Biochemist: A lone tyrosine stands out among the lysines and acidic residues of this site. The target is a DNA-binding Xre family transcriptional regulator from Weeksellaceae, and the binder is an antibody Fv.

Target sequence: MEILRIKEVAKLKGYSLEDISSKLGISYVALYKKLKTAKLDTLKEIAEILQCDIHELLEPGSQYAHFYDPKTEEWLGIRKR

Starting binder: VH: QVQLQESGPGLVKPSETLSLTCTVSGFSISRNYWHWVRQAPGKGLEWLGVINGNGNKNYNTPFTSRLTISVDTSKNQFSLKLSSVTAADTAVYYCARGEADRFLHWGQGTLVTVSS VL: EIVLTQSPDFQSVTPKEKVTITCRASQSVSDNLHWYQQKPDQSPKLLIKHVSELVSGIPSRFSGSGSGTDFTLTINSLEAEDAATYYCQQGRNMLLTFGQGTKLEIK

The predicted pose of the binder on its target:
């Protein structure tokens, strides 16, 4: 199970992974490696770049889902299915 | 419901500074992207720039020397200042909520005329 | 700067007909290409994001397609209420640009 959904959230915000790596001052390859065993500080930095809540970056378990307001596209949180 | 409302003088003299405020209700501006877009009468849309809730900004290239966008999170407002205006700056000015790459909610727009 | 060129600039159309509007980018915009509708004396409204994703509340007669530099907005069965100006917009690298617009009128 993938723990992170960085690419998906980046797309929702209008960013590429290359944009994120540029903002972090590292190569795309270095970002890819950091995401495999990402520290919480790294996730905090990415959340700031994407202007999102750090919890939005997490894949929920199969009993949970991310919810978005269809009109505002605002992230509403993780809730049980 | 998210609402954006532009406010400011509708008439500005040439060489002066155009100043507008966008008041946002129903949504916090602290973590989002806030854009200014304008439309000259009978013409198309022109993006001016963006600011996020942290105060980071990006301006369209022709405007980098004349444009200032700022945010006041305590008032839930963001603003536009465009210096040294000419008749070419006459337009309807829209504020908009969006993401880094697109616009989701728009204000009603306010006409600003640059004239003596 | 990425220039978006729409075609046509203007089209007079009969209700129920299929309408196609094209948008060509001067360089690749990936899938950061979005479409807006602006009715007379109104603010623009987002119709389609990321090339082909229909925004909530937009009628299914609207669709988008394309990739890279060439994109298309399609209205499958034009309704009278679709008379408006349509804009494509790209947002790659946080430098946003619009096409010049396509005005649709009802015959």
């Amino acid at each position: 199970m993938e723990i992170l959904r960085i690419k998906e959230v980046a797309k929702l915000k209008g960013y590429s992974l290359e944009d994120i790596s540029s903002k972090l001052g590292i190569s795309y390859v270095a970002l890819y490696k950091k995401l495999k065993t990402a520290k919480l500080d790294t996730l905090k930095e990415i959340a700031e770049i994407l202007q999102c809540d750090i919890h939005e970056l997490l894949e929920p378990g199969s009993q949970y889902a991310h919810f978005y307001d269809p009109k505002t596209e605002e992230w509403l949180g993780i809730r049980k299915r | 419901q998210v609402q954006l409302q532009e406010s400011g003088p509708g008439l500005v003299k040439p060489s002066e500074t155009l100043s507008l405020t966008c008041t946002v209700s129903g949504f916090s501006i602290s973590r989002n992207y806030w854009h200014w877009v304008r439309q000259a009468p009978g013409k198309g849309l022109e993006w001016l720039g963006v600011i996020n809730g942290n105060g980071n900004k990006n301006y369209n290239t022709p405007f980098t020397s004349r444009l200032t966008i700022s945010v006041d999170t305590s008032k839930n407002q963001f603003s536009l200042k465009l210096s040294s205006v000419t008749a070419a700056d006459t337009a309807v000015y829209y504020c908009a909520r969006g993401e880094a790459d697109r616009f989701l909610h728009w204000g009603q727009g306010t006409l600003v005329t640059v004239s003596s | 700067e990425i220039v978006l060129t729409q075609s046509p600039d203007f089209q007079s159309v009969t209700p129920k007909e299929k309408v196609t509007i094209t948008c060509r980018a001067s360089q690749s915009v990936s899938d950061n290409l979005h479409w807006y509708q602006q009715k007379p004396d109104q603010s623009p409204k987002l119709l389609i994001k990321h090339v082909s994703e229909l925004v909530s509340g937009i009628p299914s007669r609207f669709s988008g397609s394309g990739s890279g530099t060439d994109f298309t907005l399609t209205i499958n069965s034009l309704e009278a209420e679709d008379a408006a100006t349509y804009y494509c917009q790209q947002g790659r690298n946080m430098l946003l640009t619009f096409g010049q617009g396509t005005k649709l009128e009802i015959k």

Structural biologist: Every structure and binding effect here is computed, and none is measured. HC and LC mark the binder's heavy and light chains, each numbered sequentially; residues without a prefix are the target's. Each mutant is made from the best design so far, the template, and compared with it.

Biochemist: Does Y to F at HC position 33, in CDR-H1, cost us anything in binding?

Structural biologist: No, it is predicted to gain binding, and becomes the template. The tyrosine hydrogen-bonds to Y15 and the I49 backbone. Phenylalanine gives up those bonds but still rests against Y15 and Q51, while LC M94 gains contact with K23. Perhaps the hydroxyl's bonds do not repay the cost of taking it out of water.

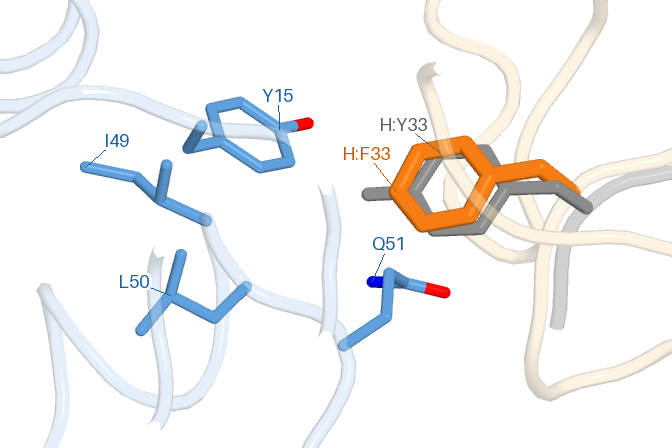
Y to F at HC position 33, with the old side chain gray, the new one orange, and target Y15, I49, L50 and Q51 blue. Here and below, any dashes link polar atoms that lie close in one sampled model; only those that persist from model to model count as bonds in the text.

Biochemist: Will the target be bound less tightly after A to G at HC position 100, in CDR-H3, plus K to R at LC framework position 49?

Structural biologist: Yes, far less tightly in the prediction. HC A100 lies against Y15 and shares a backbone hydrogen bond with K13, whereas glycine only grazes K13. LC R49 preserves the lysine's salt bridge to E73. That suggests the missing methyl and a looser loop are responsible, though neither swap is tested alone.

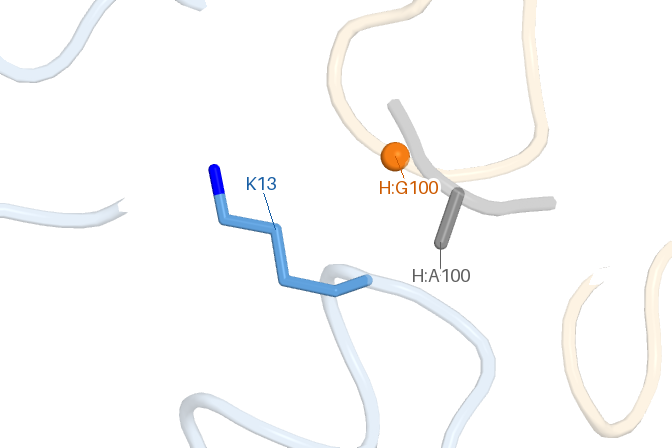
A to G at HC position 100 near target K13, with the old binder laid onto the new pose.

Biochemist: If we introduce N to G at HC position 54 and L to Q at LC position 95, should we expect improvement?

Structural biologist: Yes, improvement is expected, and both carry forward. HC position 54, in CDR-H2, only brushes E48 and Q51 either way, and LC position 95, in CDR-L3, has no lasting target contact. Elsewhere, HC N56 and HC N58 gain hydrogen bonds to K23, while LC H50 loses its bond to the K11 backbone. The benefit may come through loop shape, but I can't assign it to either swap.

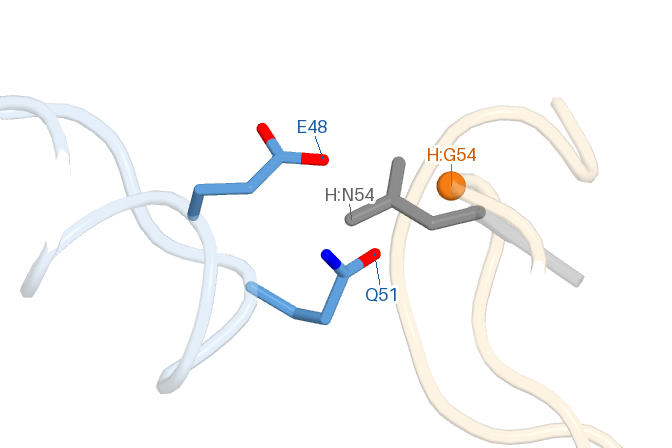
N to G at HC position 54, with target E48 and Q51.

Biochemist: Does N to D at HC position 58, in CDR-H2, cost us any binding?

Structural biologist: Yes, a large loss is predicted, so the asparagine stays. It hydrogen-bonds to K23, and aspartate might seem a natural partner for that lysine. But the mutant cannot be placed reliably on the target, so contacts don't explain the loss.

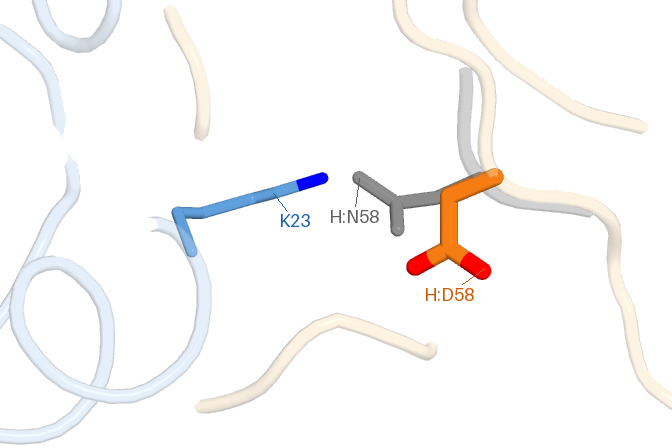
N to D at HC position 58 near target K23, with the mutant laid onto the template's pose.

Biochemist: Will the target be held less tightly after E to G at HC position 99, in CDR-H3?

Structural biologist: No, more tightly as modelled, and this is the new template. The glutamate forms a salt bridge with K13 but also sits near the negative E73. Glycine hardly reaches K13, and HC F27 gains contact with T72. Relief of the repulsion may outweigh the lost bridge, or the loop may benefit from glycine's flexibility.

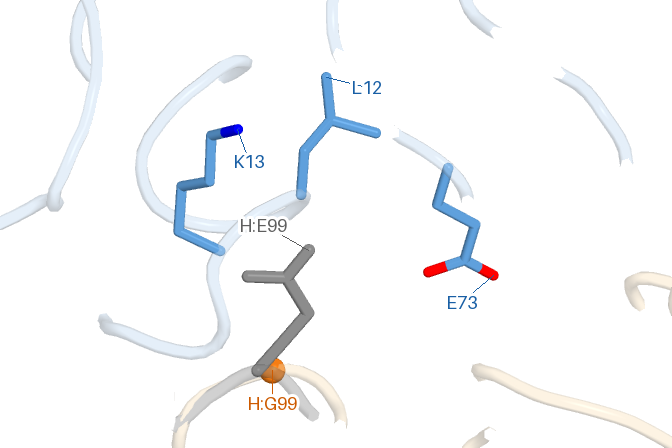
E to G at HC position 99, with target L12, K13 and E73.

Biochemist: Should we expect F to I at HC position 33 to improve the binder?

Structural biologist: No, expect a decline; we keep phenylalanine. In the template its ring spans Y15, L50 and Q51, while isoleucine reaches only Y15. LC M94 also loses K23, although the HC G54 backbone gains a hydrogen bond to Q51. This patch seems to want a broad, flat ring as well as a nonpolar surface.

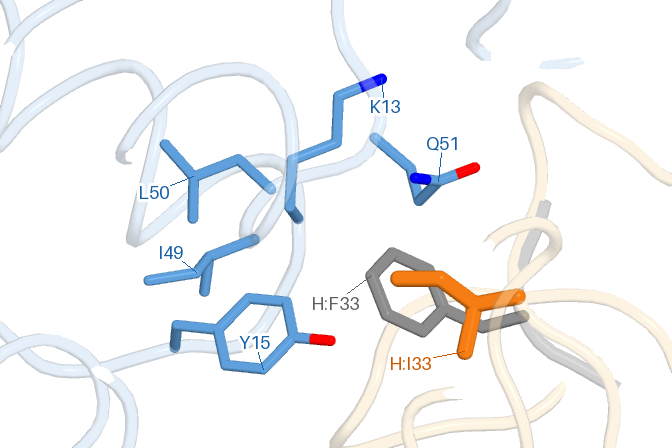
F to I at HC position 33, with target Y15, L50 and Q51.

Biochemist: Is there a cost to M to H at LC position 94, in CDR-L3?

Structural biologist: Yes, predicted binding falls, and methionine stays. It lies along Y15, D19 and K23. Histidine keeps Y15 and D19, even hydrogen-bonding to the latter, but lets go of K23. HC N56's packing and HC N58's hydrogen bond with that lysine go too, as does HC F33's contact with L50. Flexible methionine probably fits better among these neighbours.

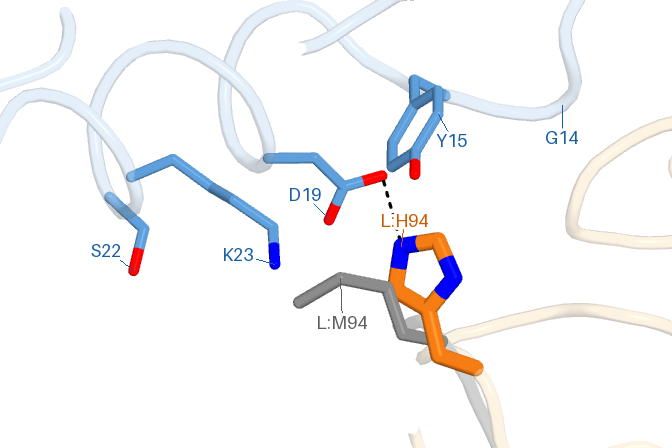
M to H at LC position 94, with target Y15, D19 and K23.

Biochemist: Will binding be looser with F to I at HC position 33 together with N to M at HC position 56, in CDR-H2?

Structural biologist: Yes, it is computed to be looser, so neither is kept. Isoleucine again misses L50 and Q51. Methionine still touches K23 but lacks the asparagine's hydrogen bond, and HC N58 loses its bond too. Isoleucine alone already does worse, so we can say only that methionine fails to rescue it.

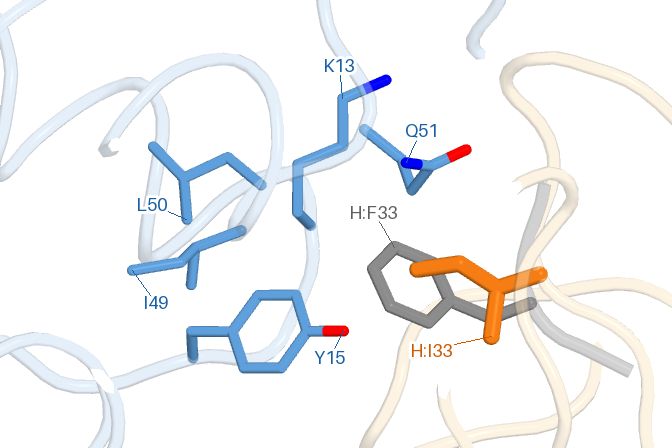
F to I at HC position 33 in the double mutant, with target Y15, L50 and Q51.

Biochemist: If we introduce R to V at HC position 102, in CDR-H3, should the binder improve?

Structural biologist: No, expect a steep decline. The arginine makes a salt bridge with E73 and a hydrogen bond to the L12 backbone. Valine makes no consistent contact, presumably because it lacks the reach, charge and side-chain donors. The template stands.

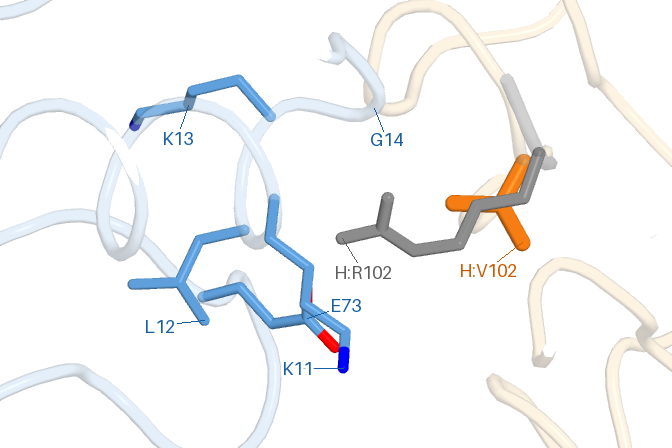
R to V at HC position 102, with target L12, K13 and E73.

Biochemist: Does F to V at HC position 27, in CDR-H1, cost us anything?

Structural biologist: No, predicted binding roughly holds, though without a gain the template is unchanged. Phenylalanine touches T72 and E74, and valine retains just E74. The ring's contact with T72 apparently adds little.

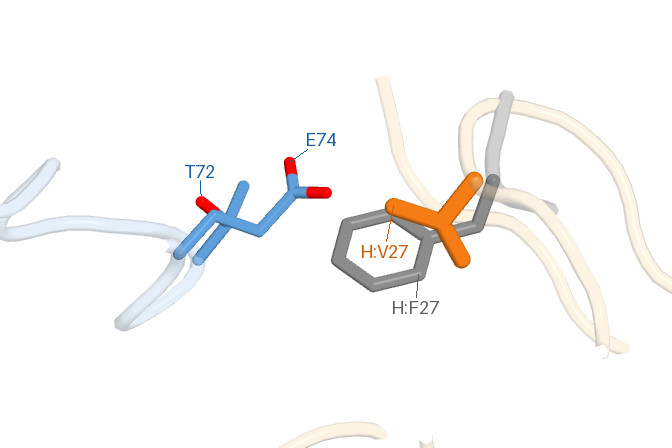
F to V at HC position 27, with target T72 and E74.

Biochemist: Will the target be bound less tightly after G to E at HC position 99 and L to N at HC position 104, both in CDR-H3?

Structural biologist: Yes, much less tightly by prediction, so both are dropped. Glutamate restores the K13 salt bridge along with the like charge beside E73. Asparagine trades leucine's packing against T72 and E73 for a hydrogen bond to E73. HC F27 also loses T72, and HC R31 its salt bridge to D53. Glutamate undoes an earlier gain, and losing leucine may add to the damage.

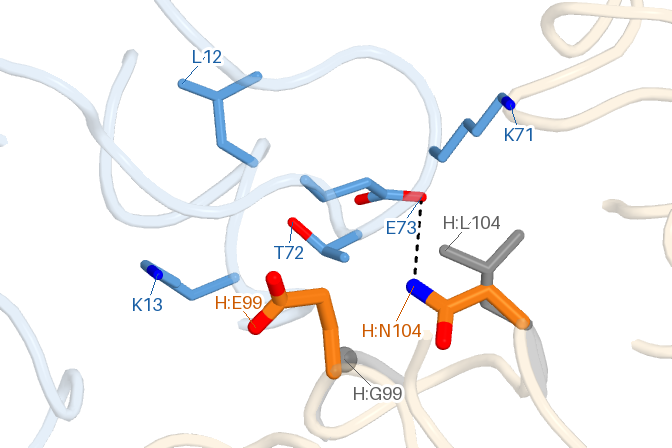
G to E at HC position 99 and L to N at HC position 104, with target K13, T72 and E73.

Biochemist: Should we expect improvement from F to L at HC position 33 with N to W at HC position 58?

Structural biologist: No, expect a large decline, leaving the template as it is. Leucine, like isoleucine, holds Y15 but not L50 or Q51. Tryptophan leans on Y15 and K23 in place of the hydrogen bond to K23. LC M94 loses Y15, possibly crowded out, while HC R31 loses D53 and LC H50 loses K11. The swaps' shares can't be separated.

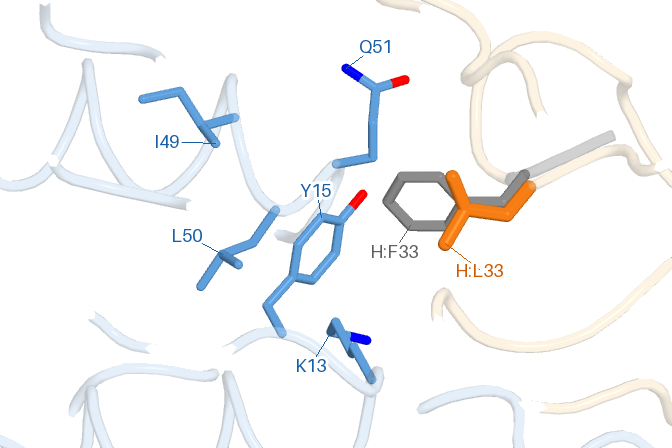
F to L at HC position 33, with target Y15, L50 and Q51.

Biochemist: Do we give up any binding with D to Q at HC position 101, in CDR-H3?

Structural biologist: Yes, a great deal in the model, so aspartate remains. Both side chains sit against G14, and glutamine adds hydrogen bonds to D19 and the G14 backbone, while HC A100 loses its contact with G14. These changes don't readily explain so large a drop. Aspartate's charge or shorter length may help shape the loop.

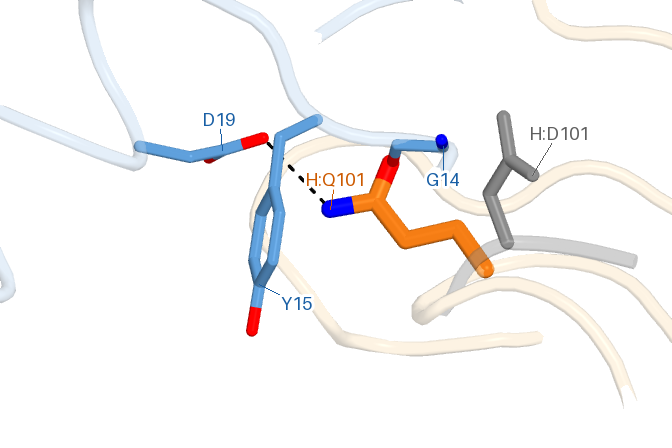
D to Q at HC position 101, with target G14, Y15 and D19.

Biochemist: Will the target be held less tightly after S to R at HC position 30, in CDR-H1?

Structural biologist: No, it is predicted to be held about equally tightly, and serine stays. Either residue merely skims Q51, so the added charge seems to find no partner.

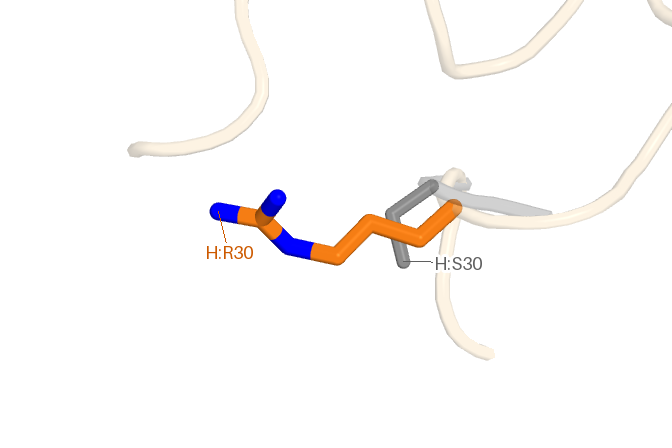
S to R at HC position 30, with no target residue close enough to be drawn.

Biochemist: If we introduce R to D at HC position 102, should we expect a better binder?

Structural biologist: No, expect a far worse one; we keep arginine. No dependable bound structure emerges, so the new contacts are unknown. Aspartate could not replace arginine's bonds to L12 and E73, and would plausibly repel E73. Since neutral valine also fares badly, losing arginine may be explanation enough.

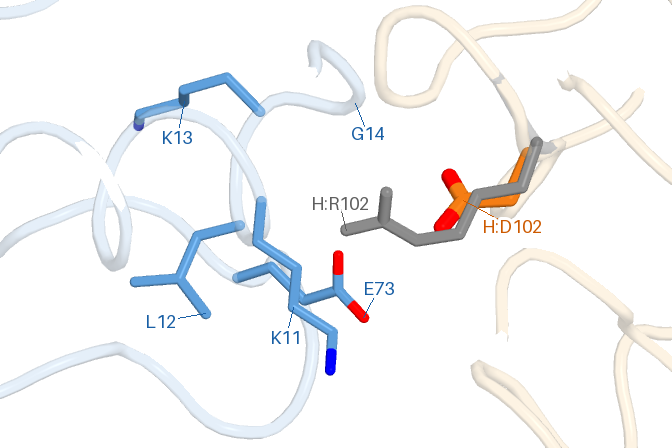
R to D at HC position 102 near target L12 and E73, with the mutant laid onto the template's pose.

Biochemist: Which design comes out best?

Structural biologist: The one with Y to F at HC position 33, N to G at HC position 54, E to G at HC position 99 and L to Q at LC position 95. It is predicted to bind far better than the start, with a confidently modelled interface.

Final binder: VH: QVQLQESGPGLVKPSETLSLTCTVSGFSISRNFWHWVRQAPGKGLEWLGVINGGGNKNYNTPFTSRLTISVDTSKNQFSLKLSSVTAADTAVYYCARGGADRFLHWGQGTLVTVSS VL: EIVLTQSPDFQSVTPKEKVTITCRASQSVSDNLHWYQQKPDQSPKLLIKHVSELVSGIPSRFSGSGSGTDFTLTINSLEAEDAATYYCQQGRNMQLTFGQGTKLEIK

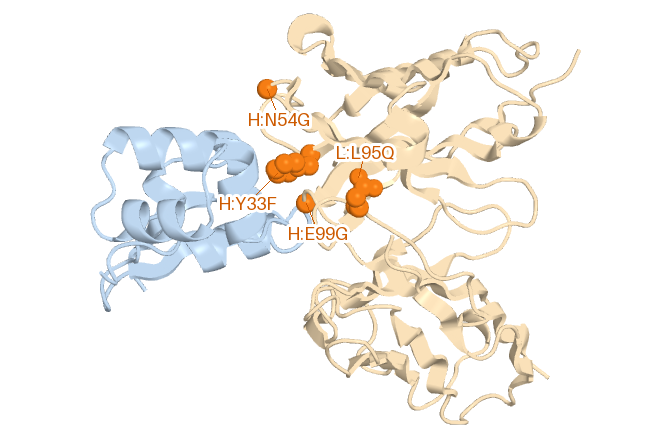
The whole final complex, with the target pale blue, the binder pale orange, and side chains that differ from the start as orange spheres.

Biochemist: So what does this target want from a binder?

Structural biologist: The predictions favor phenylalanine at HC position 33, covering Y15, L50 and Q51, over tyrosine or a branched aliphatic residue. Near E73 they favor a long, positive arginine at HC position 102 and glycine over glutamate at HC position 99. They also favor aspartate at HC position 101, a neutral amide at HC position 58 for K23, and flexible methionine at LC position 94. HC N56, HC A100 and HC L104 look worth keeping, though that evidence comes only from paired swaps. HC positions 27 and 30 tolerate the changes tried.

The things to avoid appear to be negative charge beside E73 and trading a good fit for extra hydrogen bonds, since several mutants gain such bonds and are still predicted to bind worse.